# A nanobody against the helix and strand of Cas2

The surface this nanobody covers on the CRISPR-associated endoribonuclease Cas2 consists of one face of a helix, a neighbouring strand and the loop that joins them. Every structure and every statement about binding here comes from computational prediction, with nothing measured.

The target sequence is MAYLVDYDIADPKRLRKVAWACEDFGLRKQYSVFFCRLSATDLVRLRSRLYDIVDLDRDQVLFRATLQAVRGPDQGNRAADRAA

The starting nanobody is DVQLVESGGGLVQPGGSLRLSCAASGRTFSTNTMGWFRQAPGKEREFVVAIIGGIIQDDAVSLEGRFTISRDNAKNTVYLQINSLRPEDTAVYYCASSTRRNFALISRESGYDYWGQGTLVTVSS

This is the structural model for those sequences.
Amino acid sequence: MAYLVDYDIADPKRLRKVAWACEDFGLRKQYSVFFCRLSATDLVRLRSRLYDIVDLDRDQVLFRATLQAVRGPDQGNRAADRAA
Amino acid sequence: DVQLVESGGGLVQPGGSLRLSCAASGRTFSTNTMGWFRQAPGKEREFVVAIIGGIIQDDAVSLEGRFTISRDNAKNTVYLQINSLRPEDTAVYYCASSTRRNFALISRESGYDYWGQGTLVTVSS
Repeated sequence: MAYLVDYDIADPKRLRKVAWACEDFGLRKQYSVFFCRLSATDLVRLRSRLYDIVDLDRDQVLFRATLQAVRGPDQGNRAADRAA
Repeated sequence: DVQLVESGGGLVQPGGSLRLSCAASGRTFSTNTMGWFRQAPGKEREFVVAIIGGIIQDDAVSLEGRFTISRDNAKNTVYLQINSLRPEDTAVYYCASSTRRNFALISRESGYDYWGQGTLVTVSS
């Protein structure tokens, strides 16, 4: 399933941790937006990881399921790229 | 034990907006998973959106981002903002809660232990 992961993080240290976590699962599209093609297992892993990083009172991360939003042949790297 | 009471349903015009509220009682509201589901007449109940901690899950591609969840921890209340209402959004809307951090079931009815009575939203001309 394809997801846009859109976040708003108040603290620079947590912001870097969130961005690094998202880089393991997808491609950055904007400063705080990643496109991630996630298996059910990877979705659970990423949500759990971000839950542990964010401050529930000051931060927010949105996982929005989407149709295939953008195609880039060389940038179409999915979660499978980390296996290759 | 958690008690959930939905409110804010009613009759609205197509293209309109509505905000539903879910008042929660009980412990540990801010760490509970809170979800919104809906059931249209003759259909199975379906997931709309959920929040757990600072994470929002919106798995309903067909809803096109028109449904926004928010949480007010001071009032132990979650909200569902519904924009650009359509006749197919007519349904009973249910608030649900779980005290478990079960990320695998966040979009499933079986992931939720407590349910409100529902509030009816009718979209008609």

Residues are numbered sequentially along each chain, without an antibody numbering scheme. At the start, the binder's CDR2 loop runs alongside the target strand, with backbone hydrogen bonds to target Val61, Phe63 and Ala65. Its CDR3 loop rests on the helix around target Arg47 and Tyr51. Each variant is built on the baseline, the best design so far, and compared with it. All mutations are in the binder.

## CDR1 and CDR2 along the helix and strand

What do Thr31Trp and Ile52Ser do together? They are predicted to destabilize the complex, so the starting design remains the baseline. In CDR1, Thr31 grazes target Tyr51 and Leu56, while tryptophan finds no lasting contact. In CDR2, Ile52 packs against Tyr51, which the small, polar serine hardly reaches. Binder Asn32 gains a hydrogen bond to Tyr51, but binder Asp58 and Asp59 lose theirs to target Ala65 and Tyr3. Reduced cover of the tyrosine ring may contribute.

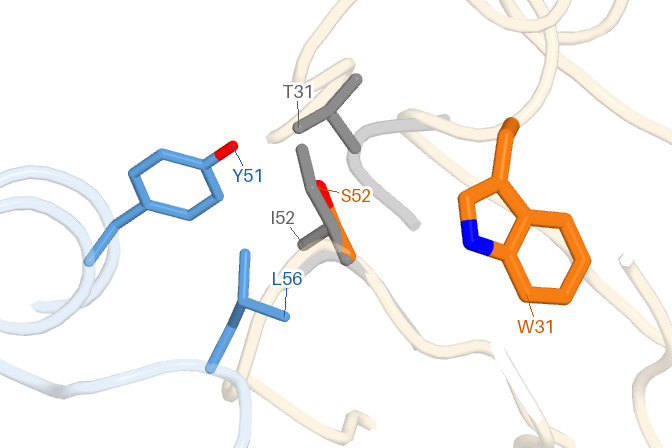
Ile52Ser and Thr31Trp near target Tyr51 and Leu56, with old side chains in gray, new ones in orange and target residues in blue. Each close-up shows one of several predicted models, with close polar atoms joined by dashes; some don't hold up in repeat predictions, and the text doesn't count them.

How does Ile56Glu fare in CDR2? It is predicted to destabilize the complex severely and is dropped. Ile56 lies against target Gln60 and Leu62 while its backbone bonds to target Val61 and Phe63. With glutamate, no reliable binding arrangement emerges. A charge is probably costly where a hydrocarbon side chain covers Leu62.

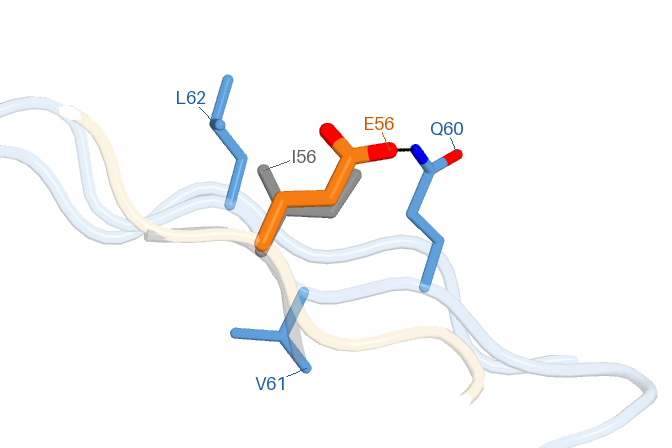
Ile56Glu beside target Gln60, Val61 and Leu62.

## CDR3 and the target helix

What follows from Thr33Ser with Phe103Trp? This pair is predicted to stabilize the complex and becomes the baseline. Position 33 in CDR1 has no steady contact with the target before or after. In CDR3, Phe103 sits on target Arg47, Ser48 and Tyr51, with a backbone hydrogen bond to Arg47. Tryptophan keeps all of this and extends to target Val44. Broader coverage of the helix is a plausible explanation, though neither mutation is tested alone.

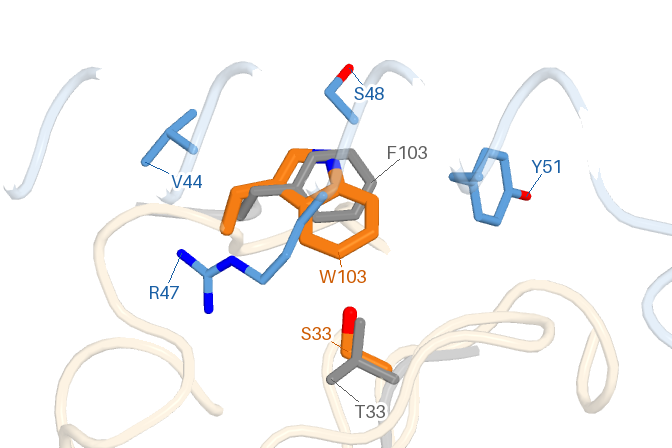
Phe103Trp and Thr33Ser, with target Val44, Arg47, Ser48 and Tyr51.

How does the complex respond to Ile52Ser with Arg101Lys? A large destabilization is predicted, and the baseline stands. Serine again all but loses touch with target Tyr51. Arg101 in CDR3 both packs on that tyrosine and hydrogen-bonds to it, whereas lysine only packs. Binder Gln57 gains contact with target Phe63, and the binder's framework Val61 leaves target Ala65. Loosening the hold on Tyr51 from both loops may be the cause.

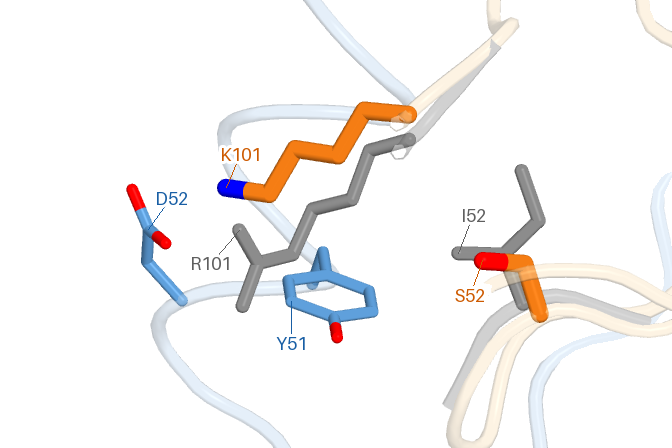
Arg101Lys and Ile52Ser near target Tyr51 and Asp52.

What happens with Trp103Leu and Ala104Leu in CDR3? The variant is predicted to destabilize the complex strongly and is set aside. Leu103 keeps the backbone bond to target Arg47 but packs only on Tyr51, giving up tryptophan's spread over Val44, Arg47 and Ser48. Leu104 presses on Val44, which alanine merely brushes, and new hydrogen bonds form to the target strand. These gains apparently cannot replace a broad, flat ring on the helix.

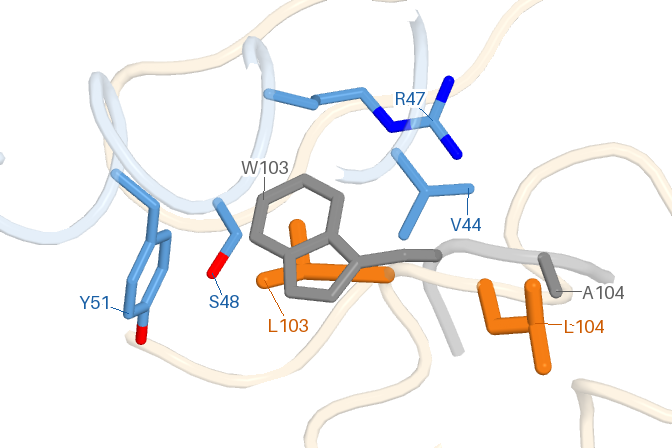
Trp103Leu and Ala104Leu against target Val44, Arg47, Ser48 and Tyr51.

Where do Ile56Ala and Arg101Phe lead? They lead to a marked predicted destabilization of the complex, and neither is kept. Alanine preserves the backbone bonds to the strand and contact with target Leu62, but no longer reaches Gln60. Phenylalanine packs on target Tyr51 without arginine's hydrogen bond, and binder Ile52 slips off that ring. Strand and helix both lose contacts, so either mutation could be responsible.

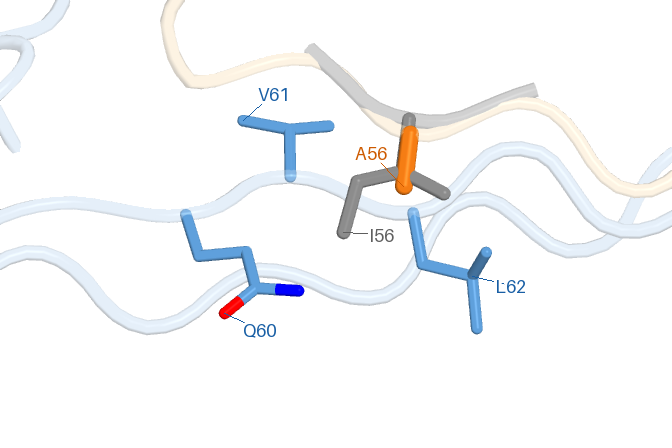
Ile56Ala beside target Gln60, Val61 and Leu62.

## CDR2 beside the target loop

What is the effect of Ser30Pro with Gly53Phe? Together they are predicted to destabilize the complex greatly, leaving the baseline as it is. Ser30 in CDR1 lightly touches target Leu56, and Gly53 in CDR2 skims Tyr51 and Leu56. The variant has no dependable placement on the target. Proline restricts the backbone and phenylalanine adds bulk, and either could disturb this close approach.

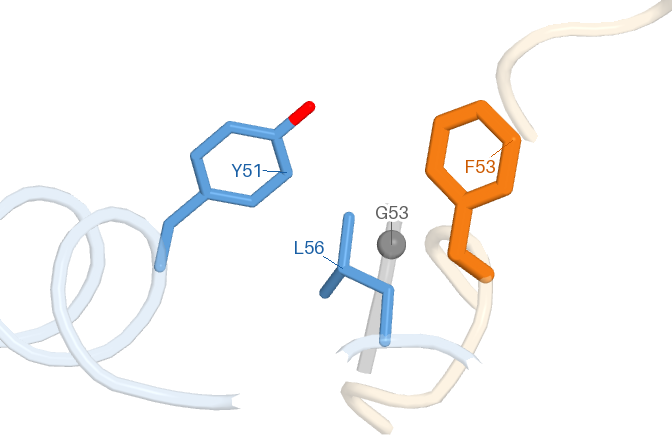
Gly53Phe near target Tyr51 and Leu56.

How do Gly54Val and Ile56Leu work out? The prediction is a severe destabilization of the complex, so the pair is discarded. In the baseline, both positions bond through their backbones to the target strand, and Ile56 also packs on target Gln60 and Leu62. The variant cannot be docked with confidence. Leucine for isoleucine is the milder change, which casts suspicion on the branched valine replacing glycine.

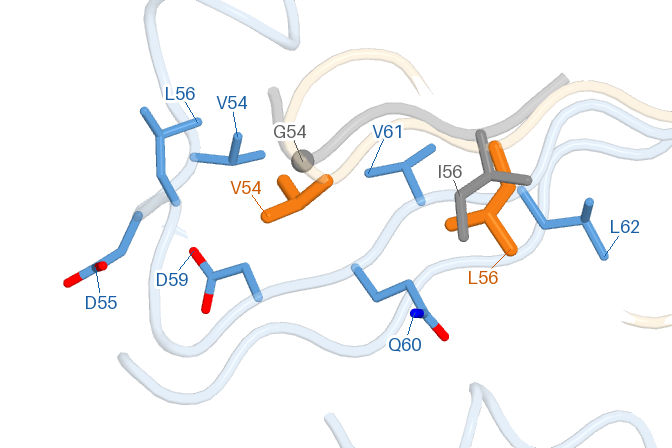
Gly54Val and Ile56Leu beside the target loop and strand, including Val54, Leu56, Gln60, Val61 and Leu62.

What does Gly53Ser do alone? It is predicted to destabilize the complex sharply and is not retained. Even this small side chain leaves the binder without a trustworthy position. Glycine's faint contacts with target Tyr51 and Leu56 do not explain so large an effect. The site may lack room, or CDR2 may need a backbone shape that glycine adopts most easily.

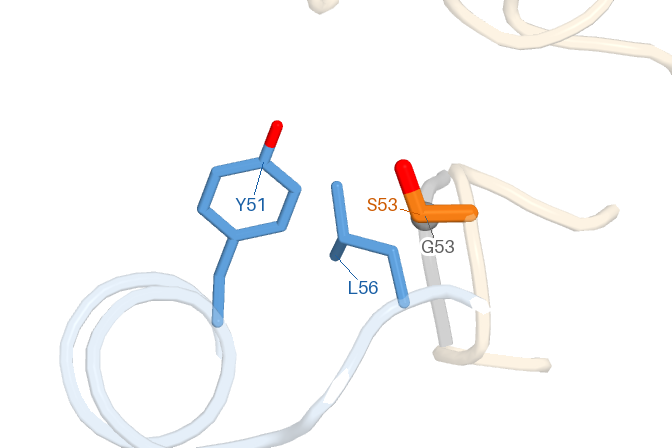
Gly53Ser near target Tyr51 and Leu56.

What comes of Ile52Val with Gly54Leu? The complex is predicted to be much less stable, and the baseline holds. The shorter valine scarcely touches target Tyr51. Leu54 keeps the backbone bond to target Val61 and adds packing along target Asp57, Arg58, Asp59 and Gln60, a polar stretch ill suited to leucine. Elsewhere, binder Ile55 loses target Arg47, Trp103 loses target Ser48, and framework Asn73 loses its hydrogen bond to target Asp57. The added contacts seem to come at the expense of existing ones.

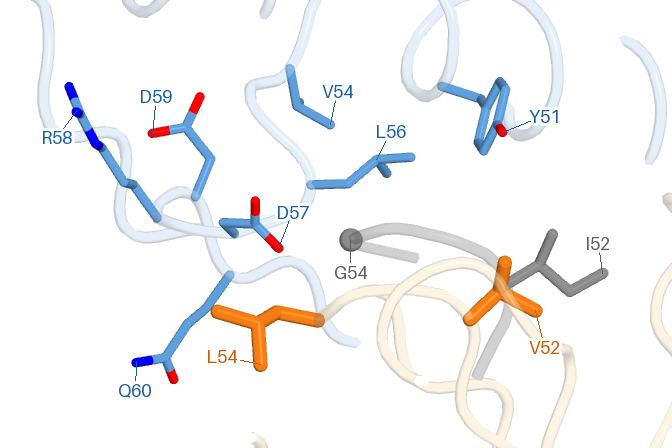
Gly54Leu and Ile52Val, with target Tyr51 and loop residues including Asp57, Arg58 and Asp59.

## The middle of CDR2

How does Ile55Met perform alongside Ile106Thr? This combination is predicted to destabilize the complex substantially and is left behind. Ile55 bridges the target's helix, at Arg47, Leu50 and Tyr51, and its strand, at Val61 and Phe63. Methionine keeps the helix contacts but trades the strand for target Val54 and Leu56. Thr106 in CDR3 packs on and hydrogen-bonds to Arg47, which isoleucine only grazes. Binder Ile52 and Asn73 also lose their contacts. Losing the hydrophobic bridge may outweigh the new polar bond.

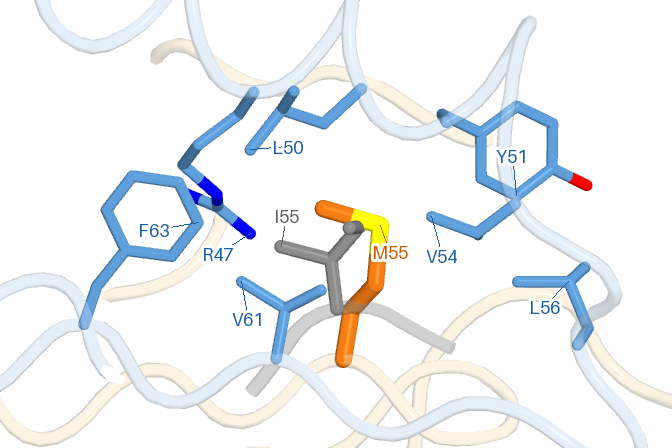
Ile55Met among target Arg47, Leu50, Tyr51, Val54, Leu56, Val61 and Phe63.

What does Gln57Ile change? It is predicted to stabilize the complex, and it joins the baseline. Glutamine hydrogen-bonds to target Arg47, whereas isoleucine packs against it. Binder Asp59 now forms a salt bridge with that arginine, while Ile55 loses its packing there and Trp103 its backbone bond. Arginine has a hydrocarbon stem and a charged tip, and it may be better served by a nonpolar neighbour for one and a carboxylate for the other.

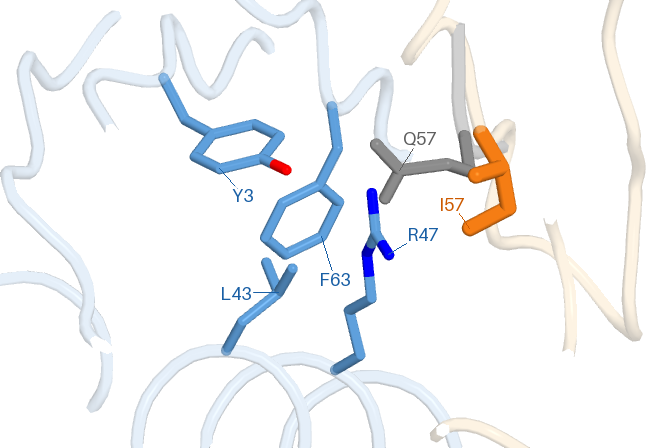
Gln57Ile near target Tyr3, Leu43, Arg47 and Phe63.

What results from Gly53Ala with Asp58Gly? Predicted stability of the complex falls steeply, and the baseline is unchanged. No convincing bound arrangement is found. Asp58 normally bonds through its backbone to target Phe63 and Ala65, and packs and forms a salt bridge with Arg64. Glycine removes that charge and makes the backbone more flexible. Alanine also adds a side chain beside target Tyr51 and Leu56, where serine alone is disruptive, so the role of position 58 stays uncertain.

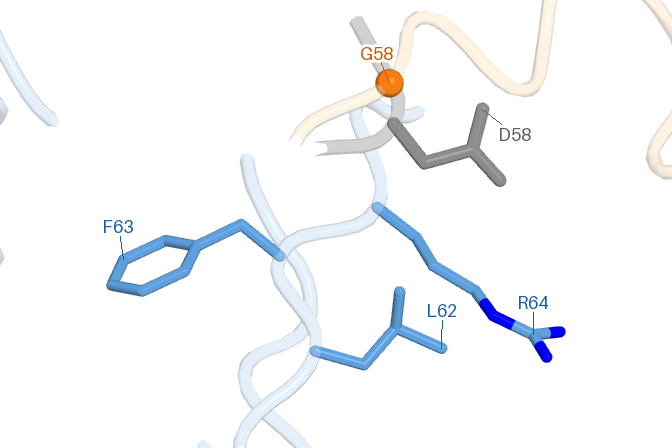
Asp58Gly beside target Leu62, Phe63 and Arg64.

## Across the helix, loop and strand

How do Ile52Phe and Gly54Phe behave as a pair? They are predicted to destabilize the complex heavily and are not adopted. Phe52 packs on target Tyr51 as isoleucine does. Phe54 retains the backbone bond to target Val61 and adds contacts with target Leu56, Asp57 and Gln60. The contacts show no obvious loss, although replacing Gly54 may strain the CDR2 backbone.

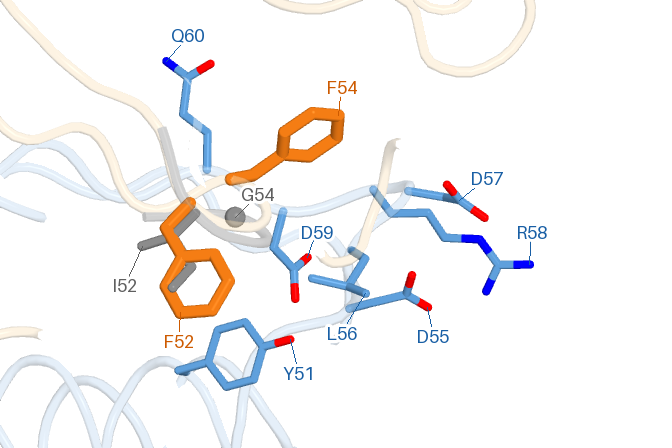
Gly54Phe and Ile52Phe, with target Tyr51, Leu56, Asp57 and Gln60 among the residues drawn.

What about Ile52Phe with Ile56Leu? This variant is predicted to stabilize the complex and takes over as the baseline. Phe52 continues to pack on target Tyr51, and binder Leu56 keeps isoleucine's packing and backbone bonds along the strand. Binder Arg101 exchanges its hydrogen bond to Tyr51 for a salt bridge with target Asp52. That bridge or a closer fit may explain the gain, which cannot be assigned to either mutation. Both appear earlier in less favorable variants that replace Gly54, pointing to that replacement as the problem.

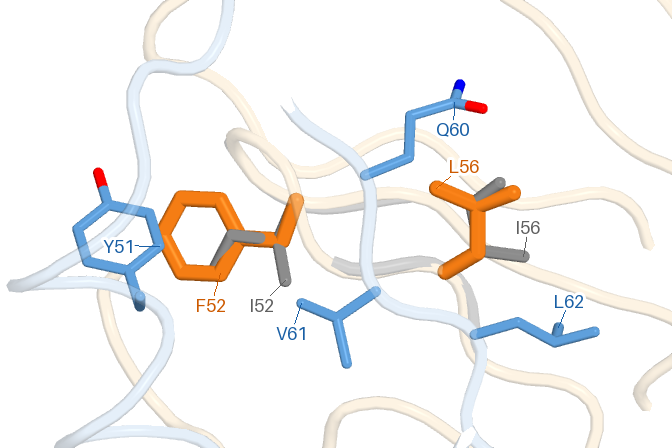
Ile56Leu and Ile52Phe against target Tyr51, Gln60, Val61 and Leu62.

What do Gly54His and Asp59Glu bring? A large destabilization of the complex is predicted, and both are dropped. The variant has no credible docked position. In the baseline, Gly54 bonds to the backbone of target Val61, and binder Asp59 links target Tyr3 and Arg47. Glutamate keeps the charge with a longer reach, while histidine puts a ring beside the target loop. Earlier results make position 54 the likelier source.

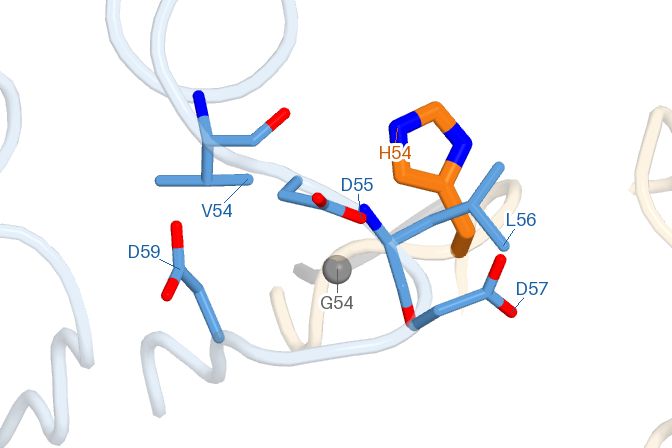
Gly54His laid onto the baseline's pose, near target Val54, Asp55, Leu56, Asp57 and Asp59.

How does the binder fare with Asp59Ala and Arg101Asp? The pair is predicted to destabilize the complex drastically, so the baseline stays. Again no reliable arrangement emerges. Alanine cannot make aspartate's bonds to target Tyr3 and Arg47. Arg101 packs on target Tyr51, hydrogen-bonds to Ser48 and pairs with Asp52, so aspartate there would bring like charges together. Disrupting both salt bridges is a likely explanation.

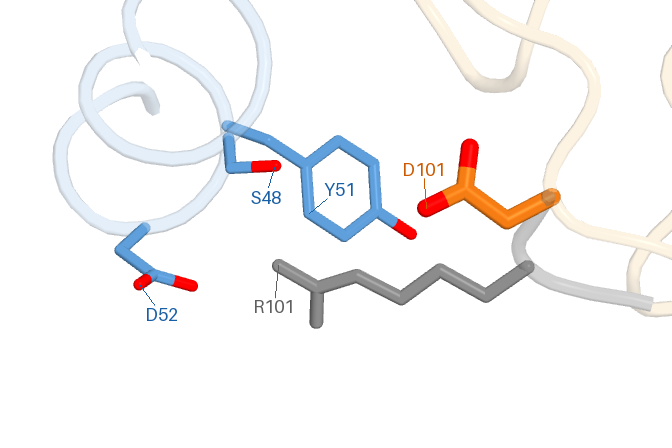
Arg101Asp near target Ser48, Tyr51 and Asp52.

What happens when Gly54Ala accompanies Asp59Pro? The complex is predicted to lose considerable stability, and the variant is set aside. Alanine keeps the backbone bond to target Val61 and touches target Val54. Proline gives up the bonds to target Tyr3 and Arg47 and only brushes Ala65. Binder Phe52 leaves Tyr51, and Arg101 swaps its salt bridge for a hydrogen bond to that tyrosine. New packing by binder Asn32 and Ile106 evidently does not compensate.

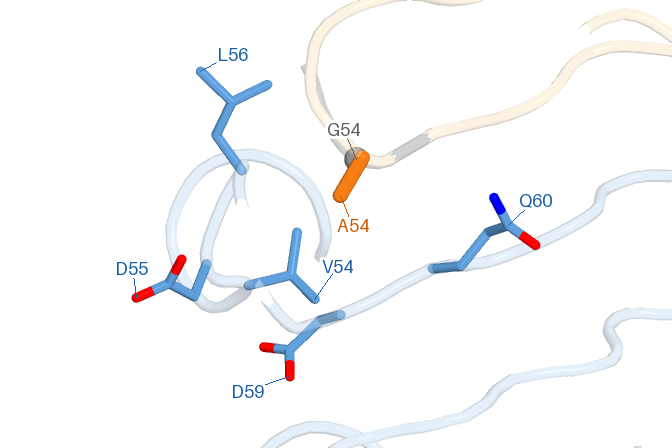
Gly54Ala near target Val54, Asp55, Leu56, Asp59 and Gln60.

What is the outcome of Ile55Trp? It is predicted to destabilize the complex profoundly and is not carried forward. Isoleucine nests among target Leu50, Tyr51, Val61 and Phe63, but with tryptophan the binder cannot be placed confidently. The large, rigid side chain probably does not fit between helix and strand.

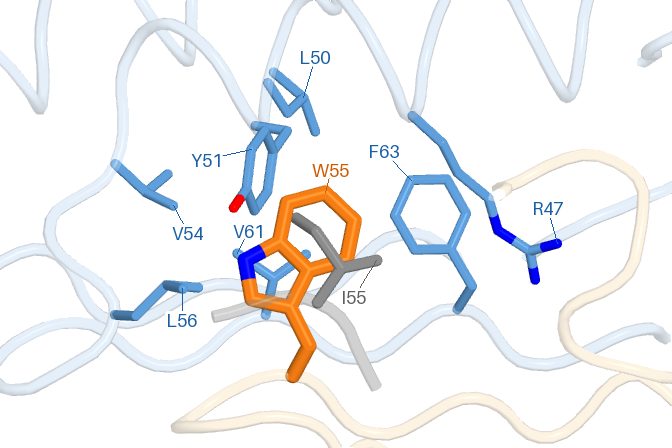
Ile55Trp among target residues including Leu50, Tyr51, Val61 and Phe63.

## The whole complex

The best design carries Thr33Ser, Ile52Phe, Ile56Leu, Gln57Ile and Phe103Trp. It is predicted to form a far more stable complex than the starting nanobody, with a confidently modelled interface.

Its sequence is DVQLVESGGGLVQPGGSLRLSCAASGRTFSTNSMGWFRQAPGKEREFVVAIFGGILIDDAVSLEGRFTISRDNAKNTVYLQINSLRPEDTAVYYCASSTRRNWALISRESGYDYWGQGTLVTVSS

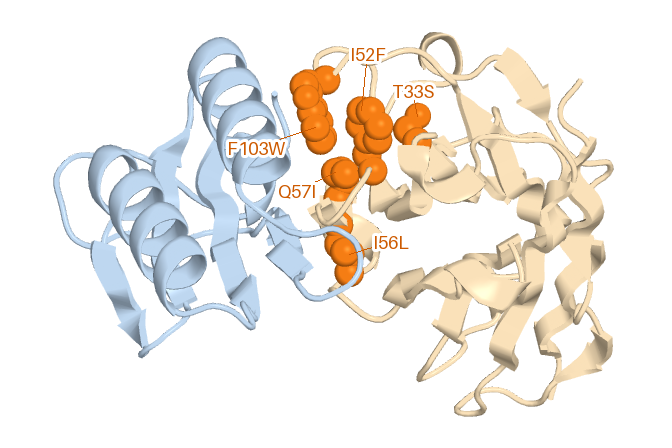
The final complex, with the target in pale blue, the binder in pale orange and side chains that differ from the start as orange spheres.

## What Cas2 wants from a binder

The predictions favor a CDR2 that pairs with the target strand through the backbones of binder positions 54, 56 and 58. They favor isoleucine at 55, between helix and strand, and a sizeable aliphatic residue such as leucine at 56, over target Gln60 and Leu62. The binder's framework adds Val61 against target Ala65 to Leu67, and Asn73 bonded to target Asp57.

On the helix, they favor broad nonpolar cover: tryptophan at binder position 103, a large hydrophobic residue at 52 against target Tyr51, and isoleucine at 57 against target Arg47. Complementary charges complete the interface, with binder Asp58 facing target Arg64, binder Asp59 facing Arg47 and Tyr3, and binder Arg101 facing Asp52.

They also favor keeping glycine at binder positions 53 and 54. Every variant replacing either is predicted to be much less stable, although only Gly53Ser isolates the effect. Glutamate at 56 and tryptophan at 55 are each disfavored on their own. Paired mutations give less direct reasons to avoid smaller side chains at 52, 56 and 103, methionine at 55, and loss of the charges at 58, 59 and 101.